User: The target is a CBS domain-containing protein from Ignisphaera: MVLKMLKAFDVMVPNPIQVKASITVFEAIKTMEKYNIASLIVVDEGDVVLGVVTAKDLILRVFAKGLDPRNTRIVDIVSRPVTVVEPDTLLKDVINLMIGTGHGHIPVINKSGKAIGIVTIDDILKFVPELLELVEVKK

The starting nanobody is: QLQLVESGGGLVQAGGSMRLSCAASGSSSVFLMGWHRQAPGKQRELVAAITDENTVYDDSVKGRFTISRDNTKNTVYLQMNSLKVEDTAVYYCARMVLGPDGKIYWGQGTQVTVSS

Structure prediction before any mutation:
């Protein structure tokens, strides 16, 4: 399969874990550990995507600043505006967006702005494991 | 309650090396660990942090310092090479944990002094 023919829908993890903007960093970390996930989609009261929070964001925006996780709301550390794509977005364009923005976790949204999936670079690499192994062996 | 014990600090000449260690006693689920430092008259600042998947370094220490962990000993390390006078500070280890208190736990600090 040639990767440039794939779309965000084809490689996304569907039904990503989402959290409300008003929860604390502590609650967000517990959710990440409960589901064994490295990122959370943050939504408003209408479930519209506001952003993504990753473990690296927690290091840089909470731990580095010595903020108390119980007294810091997740919305206060989310970068805005969020980078998102639609299900029909070509995978090559998703990859180019990741490179251009430096964001490695991109929500896939419907017309209402609600998340239906998430694409990560690690998930893309898992999609073609035999190609990755061939490259490593020829090294 | 989680207690963090730093060791390895002291006096070293510029260009030298030093290794800091931080062991935890008590049981906790650890989300991330790291090192901060506070130089005289300055704010406390992140030096390095590590999770299962990521490491992060302050730009001033990249290439000179290496953070690592030994989960079997519940210990985090900071290897400091090519030390400069500007690295003189109290170094604190810290952990962000998932236990009932859900806060950042800090060690008592260890002095690192780099002489010219």
């Amino acid at each position: 399969m040639v990767l440039k023919m794939l779309k965000a829908f084809d490689v996304m993890v569907p039904n990503p874990i989402q959290v409300k903007a008003s929860i604390t960093v502590f609650e967000a970390i517990k959710t990440m550990e409960k589901y064994n996930i490295a990122s959370l989609i943050v939504v408003d009261e209408g479930d519209v995507v506001l952003g993504v929070v990753t473990a690296k964001d927690l290091i840089l925006r909470v731990f580095a600043k010595g903020l108390d996780p119980r007294n810091t709301r997740i919305v206060d550390i989310v970068s805005r505006p969020v980078t998102v794509v639609e299900p029909d977005t070509l995978l090559k364009d998703v990859i180019n967006l990741m490179i251009g923005t430096g964001h490695g976790h991109i929500p896939v949204i419907n017309k209402s702005g609600k998340a239906i999936g998430i694409v990560t670079i690690d998930d893309i690499l898992k999609f073609v494991p035999e190609l990755l192994e061939l490259v490593e062996v020829k090294k | 309650q989680l207690q963090l014990v730093e060791s390895g600090g002291g006096l070293v000449q510029a260009g030298g090396s030093m290794r800091l260690s931080c062991a935890a006693s008590g049981s906790s689920s650890v989300f991330l660990m790291g090192w901060h430092r506070q130089a005289p008259g300055k704010q406390r600042e992140l030096v390095a942090a590590i999770t299962d998947e990521n490491t992060v370094y302050d730009d001033s220490v990249k290439g000179r310092f290496t953070i690592s962990r030994d989960n079997t000993k519940n210990t985090v390390y900071l290897q400091m090479n090519s030390l400069k006078v500007e690295d003189t500070a109290v170094y604190y280890c810290a952990r962000m944990v998932l236990g009932p208190d859900g806060k950042i736990y800090w060690g008592q600090g260890t002095q690192v002094t780099v002489s010219s």

How does it sit on the target?

Expert: All structures and binding outcomes here are computed predictions, not measurements. Numbering is sequential along each chain, rather than by an antibody scheme.

The nanobody covers a largely helical patch, surrounding target Phe63 with its own Leu32, His36, Leu46, Ala49, Ala94, Met96 and Ile104. CDR2 rests on target Ile59, while the CDR3 backbone hydrogen-bonds to target Arg70.

User: Nanobody Leu32, in CDR1, touches target Ile59 and Phe63. Does L32I tighten or loosen the modelled complex?

Expert: It tightens the modelled complex and becomes the working design. Ile32 keeps both contacts and adds target Leu58, so branching nearer the backbone probably suits this hydrophobic surface.

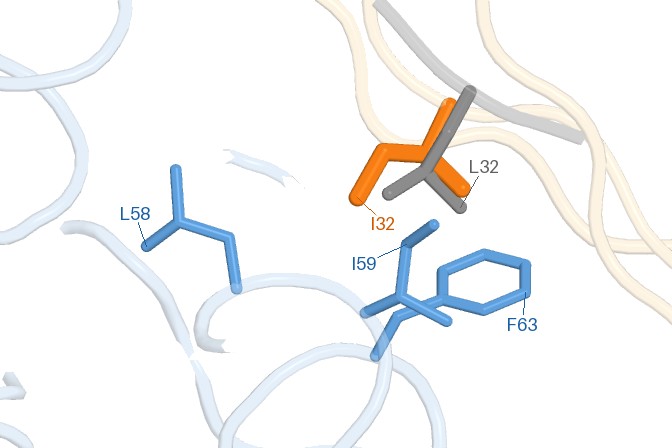
L32I is shown with the old side chain gray, the new one orange, and target Leu58, Ile59 and Phe63 blue. These views use one predicted model apiece and draw its polar contacts as dashes; the text follows the consensus of the predictions, so the two can differ.

User: Gain, loss or no change from reversing that with I32L and adding E53V, where CDR2's Glu53 grazes target Ala38?

Expert: A large predicted loss, so Ile32 stays. No reliable pose emerges, leaving no contacts to explain the drop or separate the mutations.

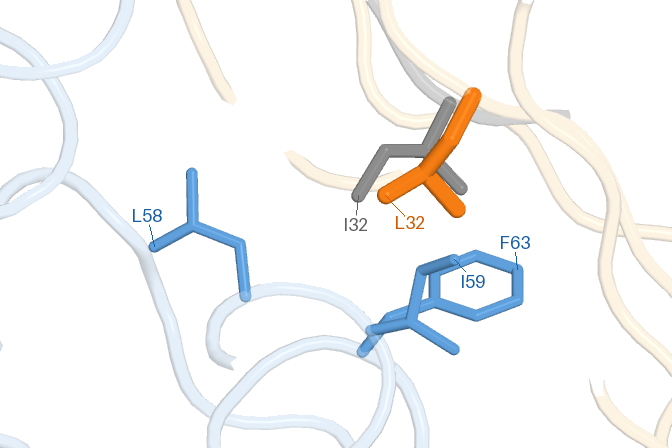
I32L is shown beside target Leu58, Ile59 and Phe63.

User: In CDR3, Met96 lies against target Val62, Phe63 and Pro69, while Gly102 skims target Phe26, Pro69 and Arg70. How does the M96V, G102I variant fare?

Expert: Far worse than the working design in the prediction, which cannot place it confidently. Valine may be too short, or isoleucine may crowd the loop.

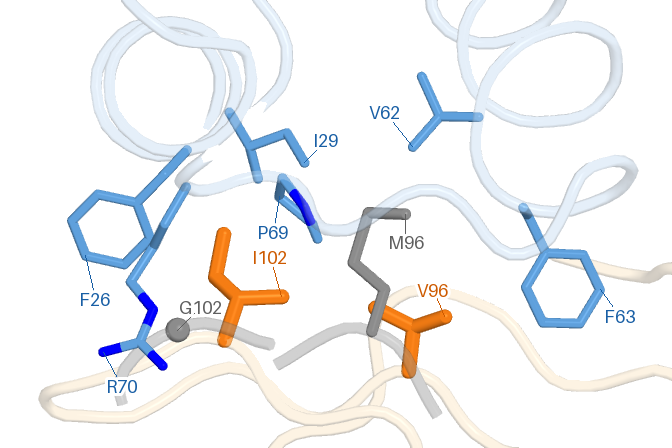
M96V and G102I are shown with target Val62, Phe63, Pro69 and Arg70.

User: CDR3's Asp101 makes a backbone hydrogen bond to target Arg70. Does D101G tighten or loosen the complex?

Expert: It loosens the modelled complex. The bond survives, so the contacts don't explain it. Extra flexibility or lost negative charge near the arginine might.

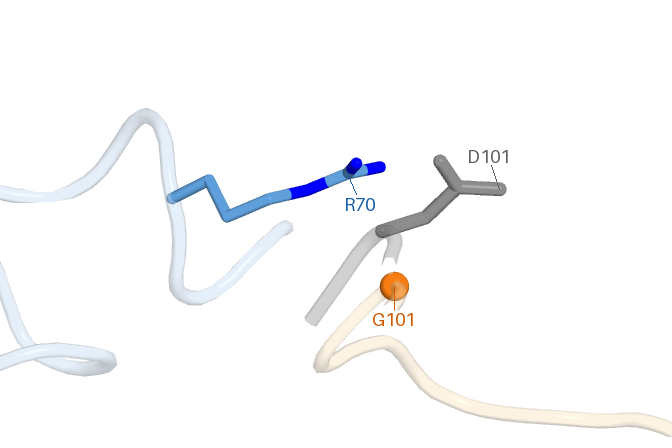
D101G is shown beside target Arg70.

User: Nanobody Ser29 brushes target Glu33, and nanobody Ala94 meets target Phe63. Gain, loss or no change from S29R and A94S, plus D101N and G102K near target Arg70?

Expert: A large computed loss, with no dependable pose. A hydroxyl beside the aromatic ring or a lysine near the arginine could be unfavorable, but neither is isolated.

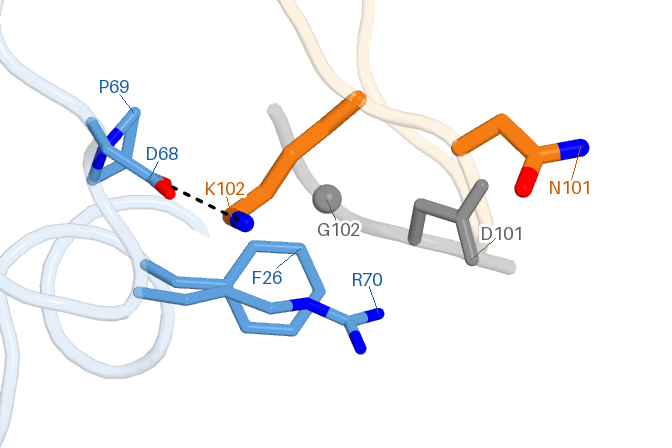
D101N and G102K are shown with target Phe26, Asp68, Pro69 and Arg70.

User: In CDR3, Arg95 hardly reaches target Phe63, while Ile104 rests on target Phe63 and Gly66. How does R95T with I104R fare?

Expert: It is predicted to fare worse. Thr95 remains peripheral, and Arg104 keeps both contacts while hydrogen-bonding to target Phe63's backbone. That bond may not repay the cost of bringing charge onto a hydrophobic patch, though R95T could also matter.

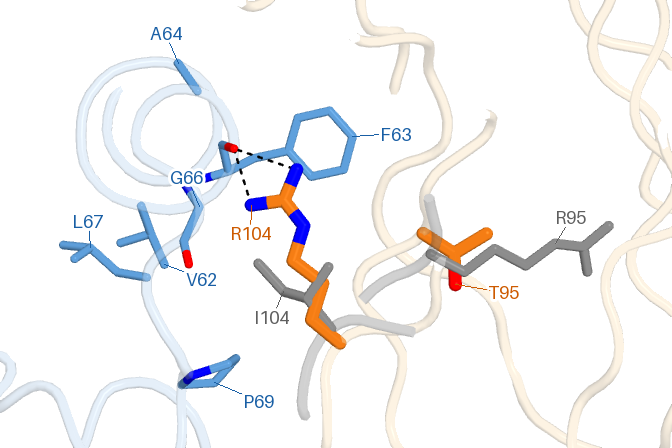
R95T and I104R are shown around target Phe63 and Gly66.

User: Next come I32G, T51D, N54S and L98I. Nanobody Ile32 contacts target Leu58, Ile59 and Phe63. In CDR2, Thr51 meets target Ile59, and Asn54 skims target Ala55, Lys56 and Ile59. CDR3's Leu98 covers target Ile29 and Glu33. Tighter or looser?

Expert: Far looser in the model, with no trustworthy placement. Removing a central side chain and putting a charge beside target Ile59 are both plausible causes.

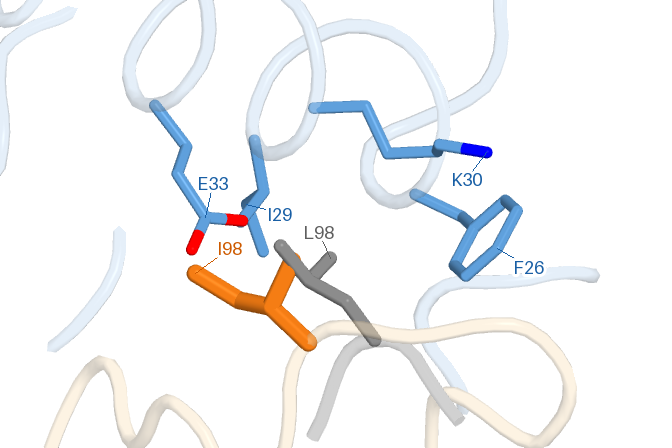
L98I is shown with target Phe26, Ile29, Lys30 and Glu33.

User: CDR2's Asp52 has no consistent partner, and nanobody Met96 still touches target Val62, Phe63 and Pro69. Gain, loss or no change from D52R with M96L?

Expert: A predicted gain, and both join the working design. Arg52 hydrogen-bonds to target Asn36, while Leu96 trades target Val62 for Ile29 and keeps the other contacts. The polar link, the reshaped packing or both may help.

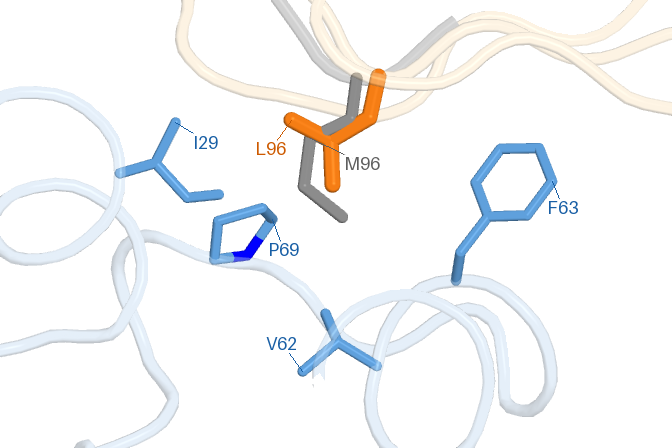
M96L is shown with target Ile29, Val62, Phe63 and Pro69.

User: How does a CDR3 variant with R95N, L96V, P100A and G102L fare? Besides Leu96's packing, it involves Arg95's slight touch on target Phe63, Pro100's backbone bond to target Arg70, and Gly102 beside that arginine.

Expert: Far worse, by prediction, and no convincing pose forms. Shortening Leu96 may cost packing, while replacing proline and glycine may distort the loop.

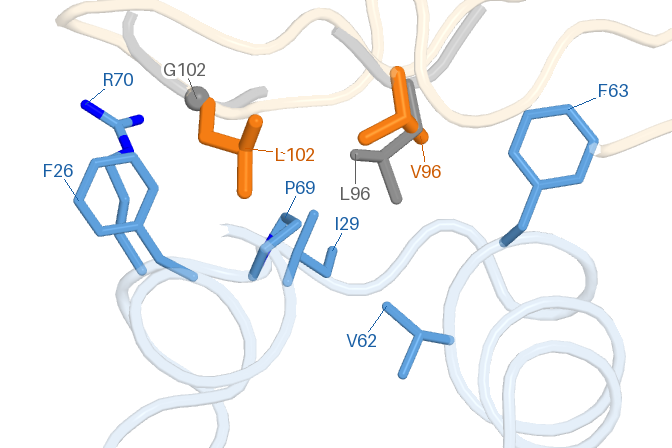
L96V and G102L are shown with target Ile29, Phe63, Pro69 and Arg70.

User: Nanobody Thr51 leans on target Ile59. Does T51V tighten or loosen the complex?

Expert: Neither; predicted binding is about the same, so Thr51 stays. Val51 adds target Ala55, and nanobody Arg52 switches its hydrogen bonding from target Asn36 to the backbones of target Met32 and Ile37. Valine's similar size probably makes it an even trade.

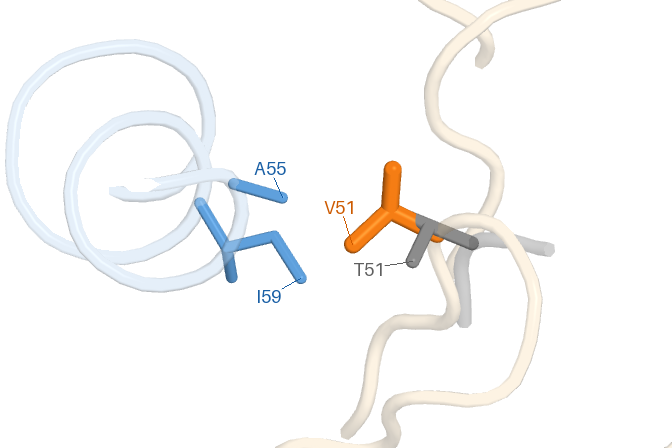
T51V is shown beside target Ala55 and Ile59.

User: Nanobody Asn54 only skims target Ala55, Lys56 and Ile59, and CDR3's Val97 has no lasting contact. Gain, loss or no change from N54E with V97T?

Expert: A computed gain, and both are kept. Glu54 settles against target Ala55 and Lys56, while Thr97 grazes target Phe26. A longer, negative side chain plausibly suits the lysine's neighborhood, although no salt bridge appears and either mutation could be responsible.

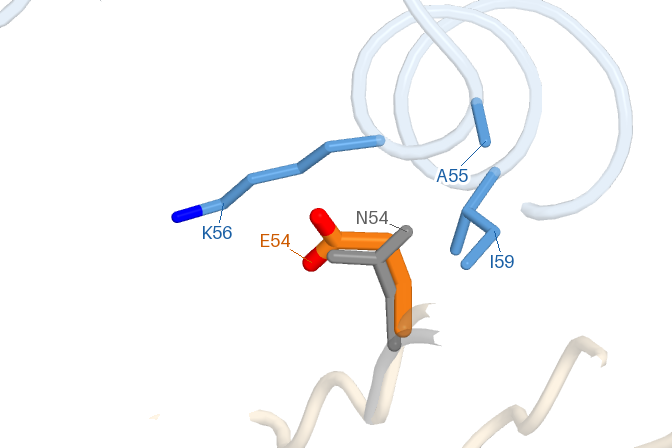
N54E is shown with target Ala55, Lys56 and Ile59.

User: In CDR1, Phe31 now contacts target Ile29, Met32, Glu33 and Leu58, and Met33 brushes target Phe63. In CDR2, Arg52 forms a salt bridge with target Glu33 and a hydrogen bond to target Asn36, while Glu53 grazes target Asn36 and Ala38. How do F31Y, M33S, R52K and E53V fare together?

Expert: Better in the prediction, and all enter the working design. Tyr31 retains the old contacts except target Met32, and Lys52 keeps the salt bridge but not the hydrogen bond. Ser33 and Val53 touch the target only lightly. Nanobody Glu54 gains target Ile59, and a backbone bond to target Arg70 moves from nanobody Asp101 to Gly102. The benefit may come from a small overall resettling.

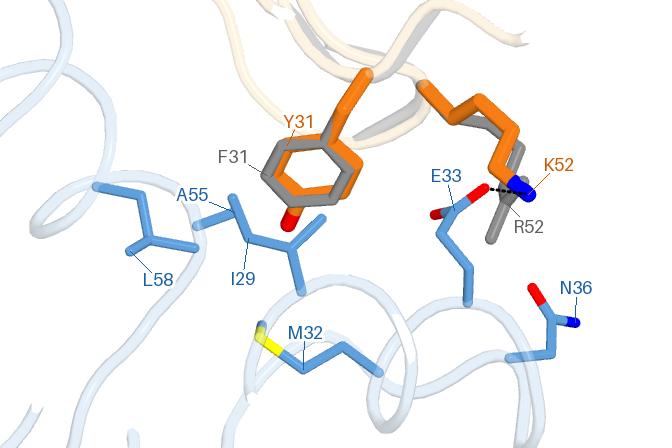
F31Y and R52K are shown with target Ile29, Glu33, Asn36 and Leu58.

User: Nanobody Ile32 still sits against target Leu58, Ile59 and Phe63. Does I32F tighten or loosen the complex?

Expert: It greatly loosens the modelled complex. Phe32 keeps those partners, but nanobody Tyr31, Glu54 and Gly102 lose their links to target Leu58, Ile59 and Arg70, respectively. The larger ring probably pushes its neighbors out of position.

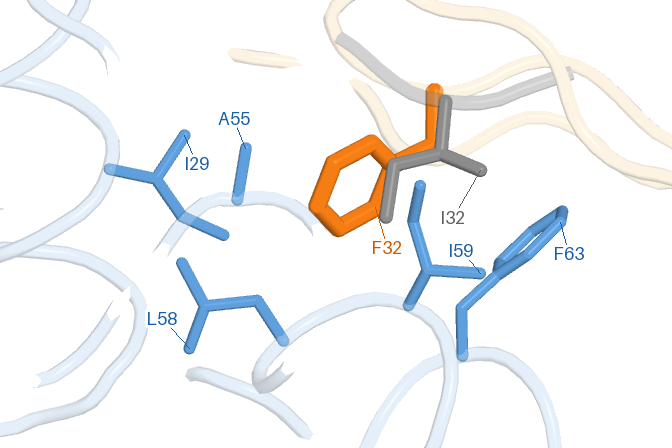
I32F is shown among target Leu58, Ile59 and Phe63.

User: Gain, loss or no change from T51I and P100Y, where threonine meets target Ile59 and proline's backbone bonds to target Arg70?

Expert: A predicted loss. Ile51 adds target Ala55, but Tyr100 merely brushes target Phe26. Both backbone bonds to target Arg70 disappear, as does nanobody Glu54's contact with target Ile59. A disturbed CDR3 may outweigh the added packing.

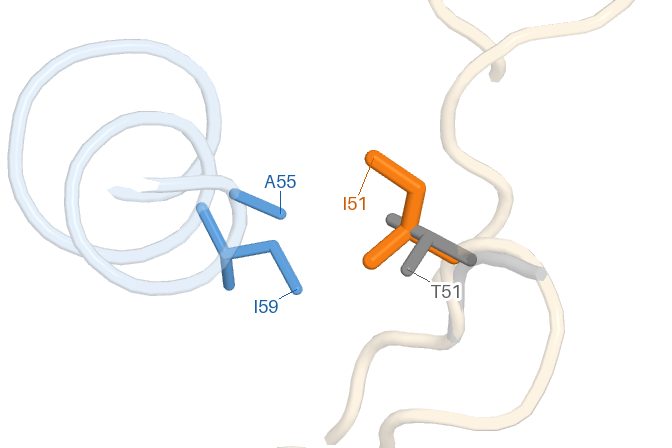
T51I is shown beside target Ala55 and Ile59.

User: How does the I32T, T97A, L98V, P100E variant fare? Ile32 holds the central hydrophobic patch, Thr97 grazes target Phe26, Leu98 covers target Ile29 and Glu33, and Pro100 bonds to target Arg70.

Expert: It is expected to fare worse. Thr32 retains only target Phe63, and Val98 only target Ile29, while Ala97 and Glu100 have no stable partners. Thinner packing and the missing bond probably both contribute.

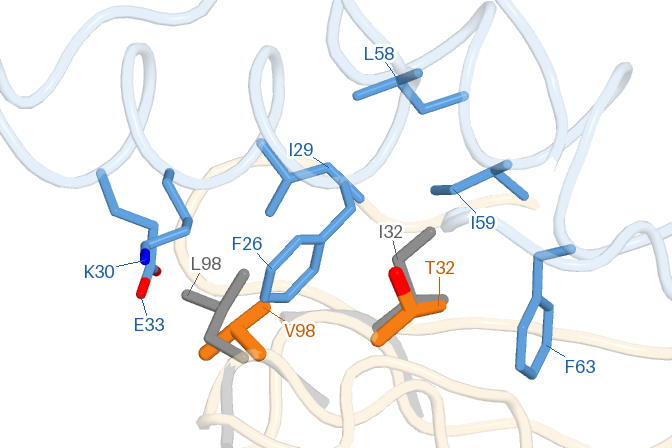
I32T and L98V are shown with target Ile29, Glu33, Leu58, Ile59 and Phe63.

User: Nanobody Ile32, Ala94 and Leu96 all press on target Phe63, and CDR3's Gly99 skims target Phe26 and Arg70. Do I32M, A94I, L96V and G99Q tighten or loosen the complex?

Expert: They greatly loosen the modelled complex. Met32 loses target Leu58, Ile94 scarcely meets target Phe63, Val96 loses target Ile29 and Pro69, and Gln99 finds no steady partner. Framework His36 also loses its bond to target Phe63's backbone. The pocket around that ring seems to need the right shape as well as hydrophobicity.

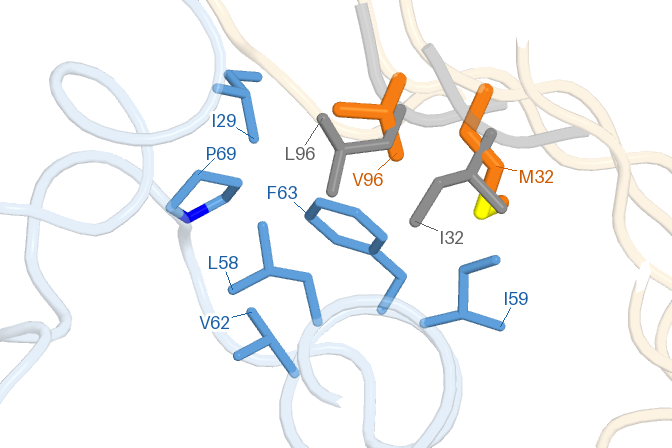
I32M and L96V are shown with target Ile29, Leu58, Phe63 and Pro69.

User: Which design is best overall?

Expert: The working design carrying F31Y, L32I, M33S, D52K, E53V, N54E, M96L and V97T. It is predicted to bind far better than the start, with a confidently modelled interface.

Its sequence is: QLQLVESGGGLVQAGGSMRLSCAASGSSSVYISGWHRQAPGKQRELVAAITKVETVYDDSVKGRFTISRDNTKNTVYLQMNSLKVEDTAVYYCARLTLGPDGKIYWGQGTQVTVSS

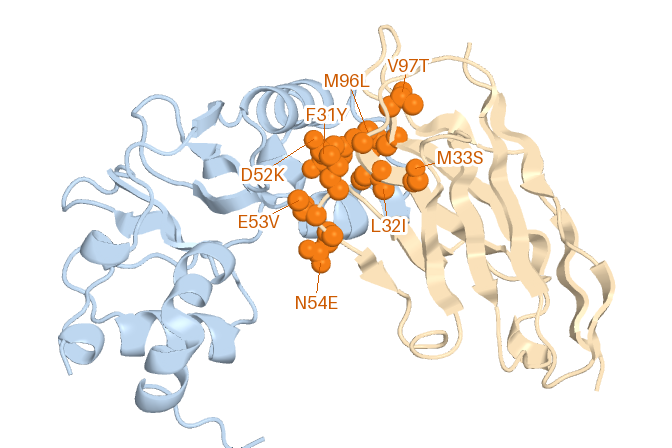
The final complex is shown with the target pale blue, the nanobody pale orange, and side chains that differ from the start as orange spheres.

User: What does this target want from a binder?

Expert: The predictions favor a fitted, mostly hydrophobic pocket around target Phe63, built from nanobody Ile32, Leu46, Ala49, Ala94, Leu96 and Ile104, with His36 bonding to the target backbone. Ile32 has the clearest support, beating both leucine and phenylalanine in single mutations. Beside the pocket, the nanobody's aromatic Tyr31 and aliphatic Leu98 cover target Ile29, and threonine or valine at nanobody position 51 suits target Ile59.

At the rim, the predictions favor a positive residue at nanobody position 52 near target Glu33 and glutamate at 54 near target Lys56, though both come with other mutations. They also favor keeping CDR3's Pro100, Asp101 and Gly102, the stretch whose backbone meets target Arg70.

They argue against phenylalanine at nanobody position 32 and glycine at 101. Less certainly, because the evidence comes from combined mutations, they disfavor very small residues at 32, valine at 96, bulk at 102 and arginine at 104.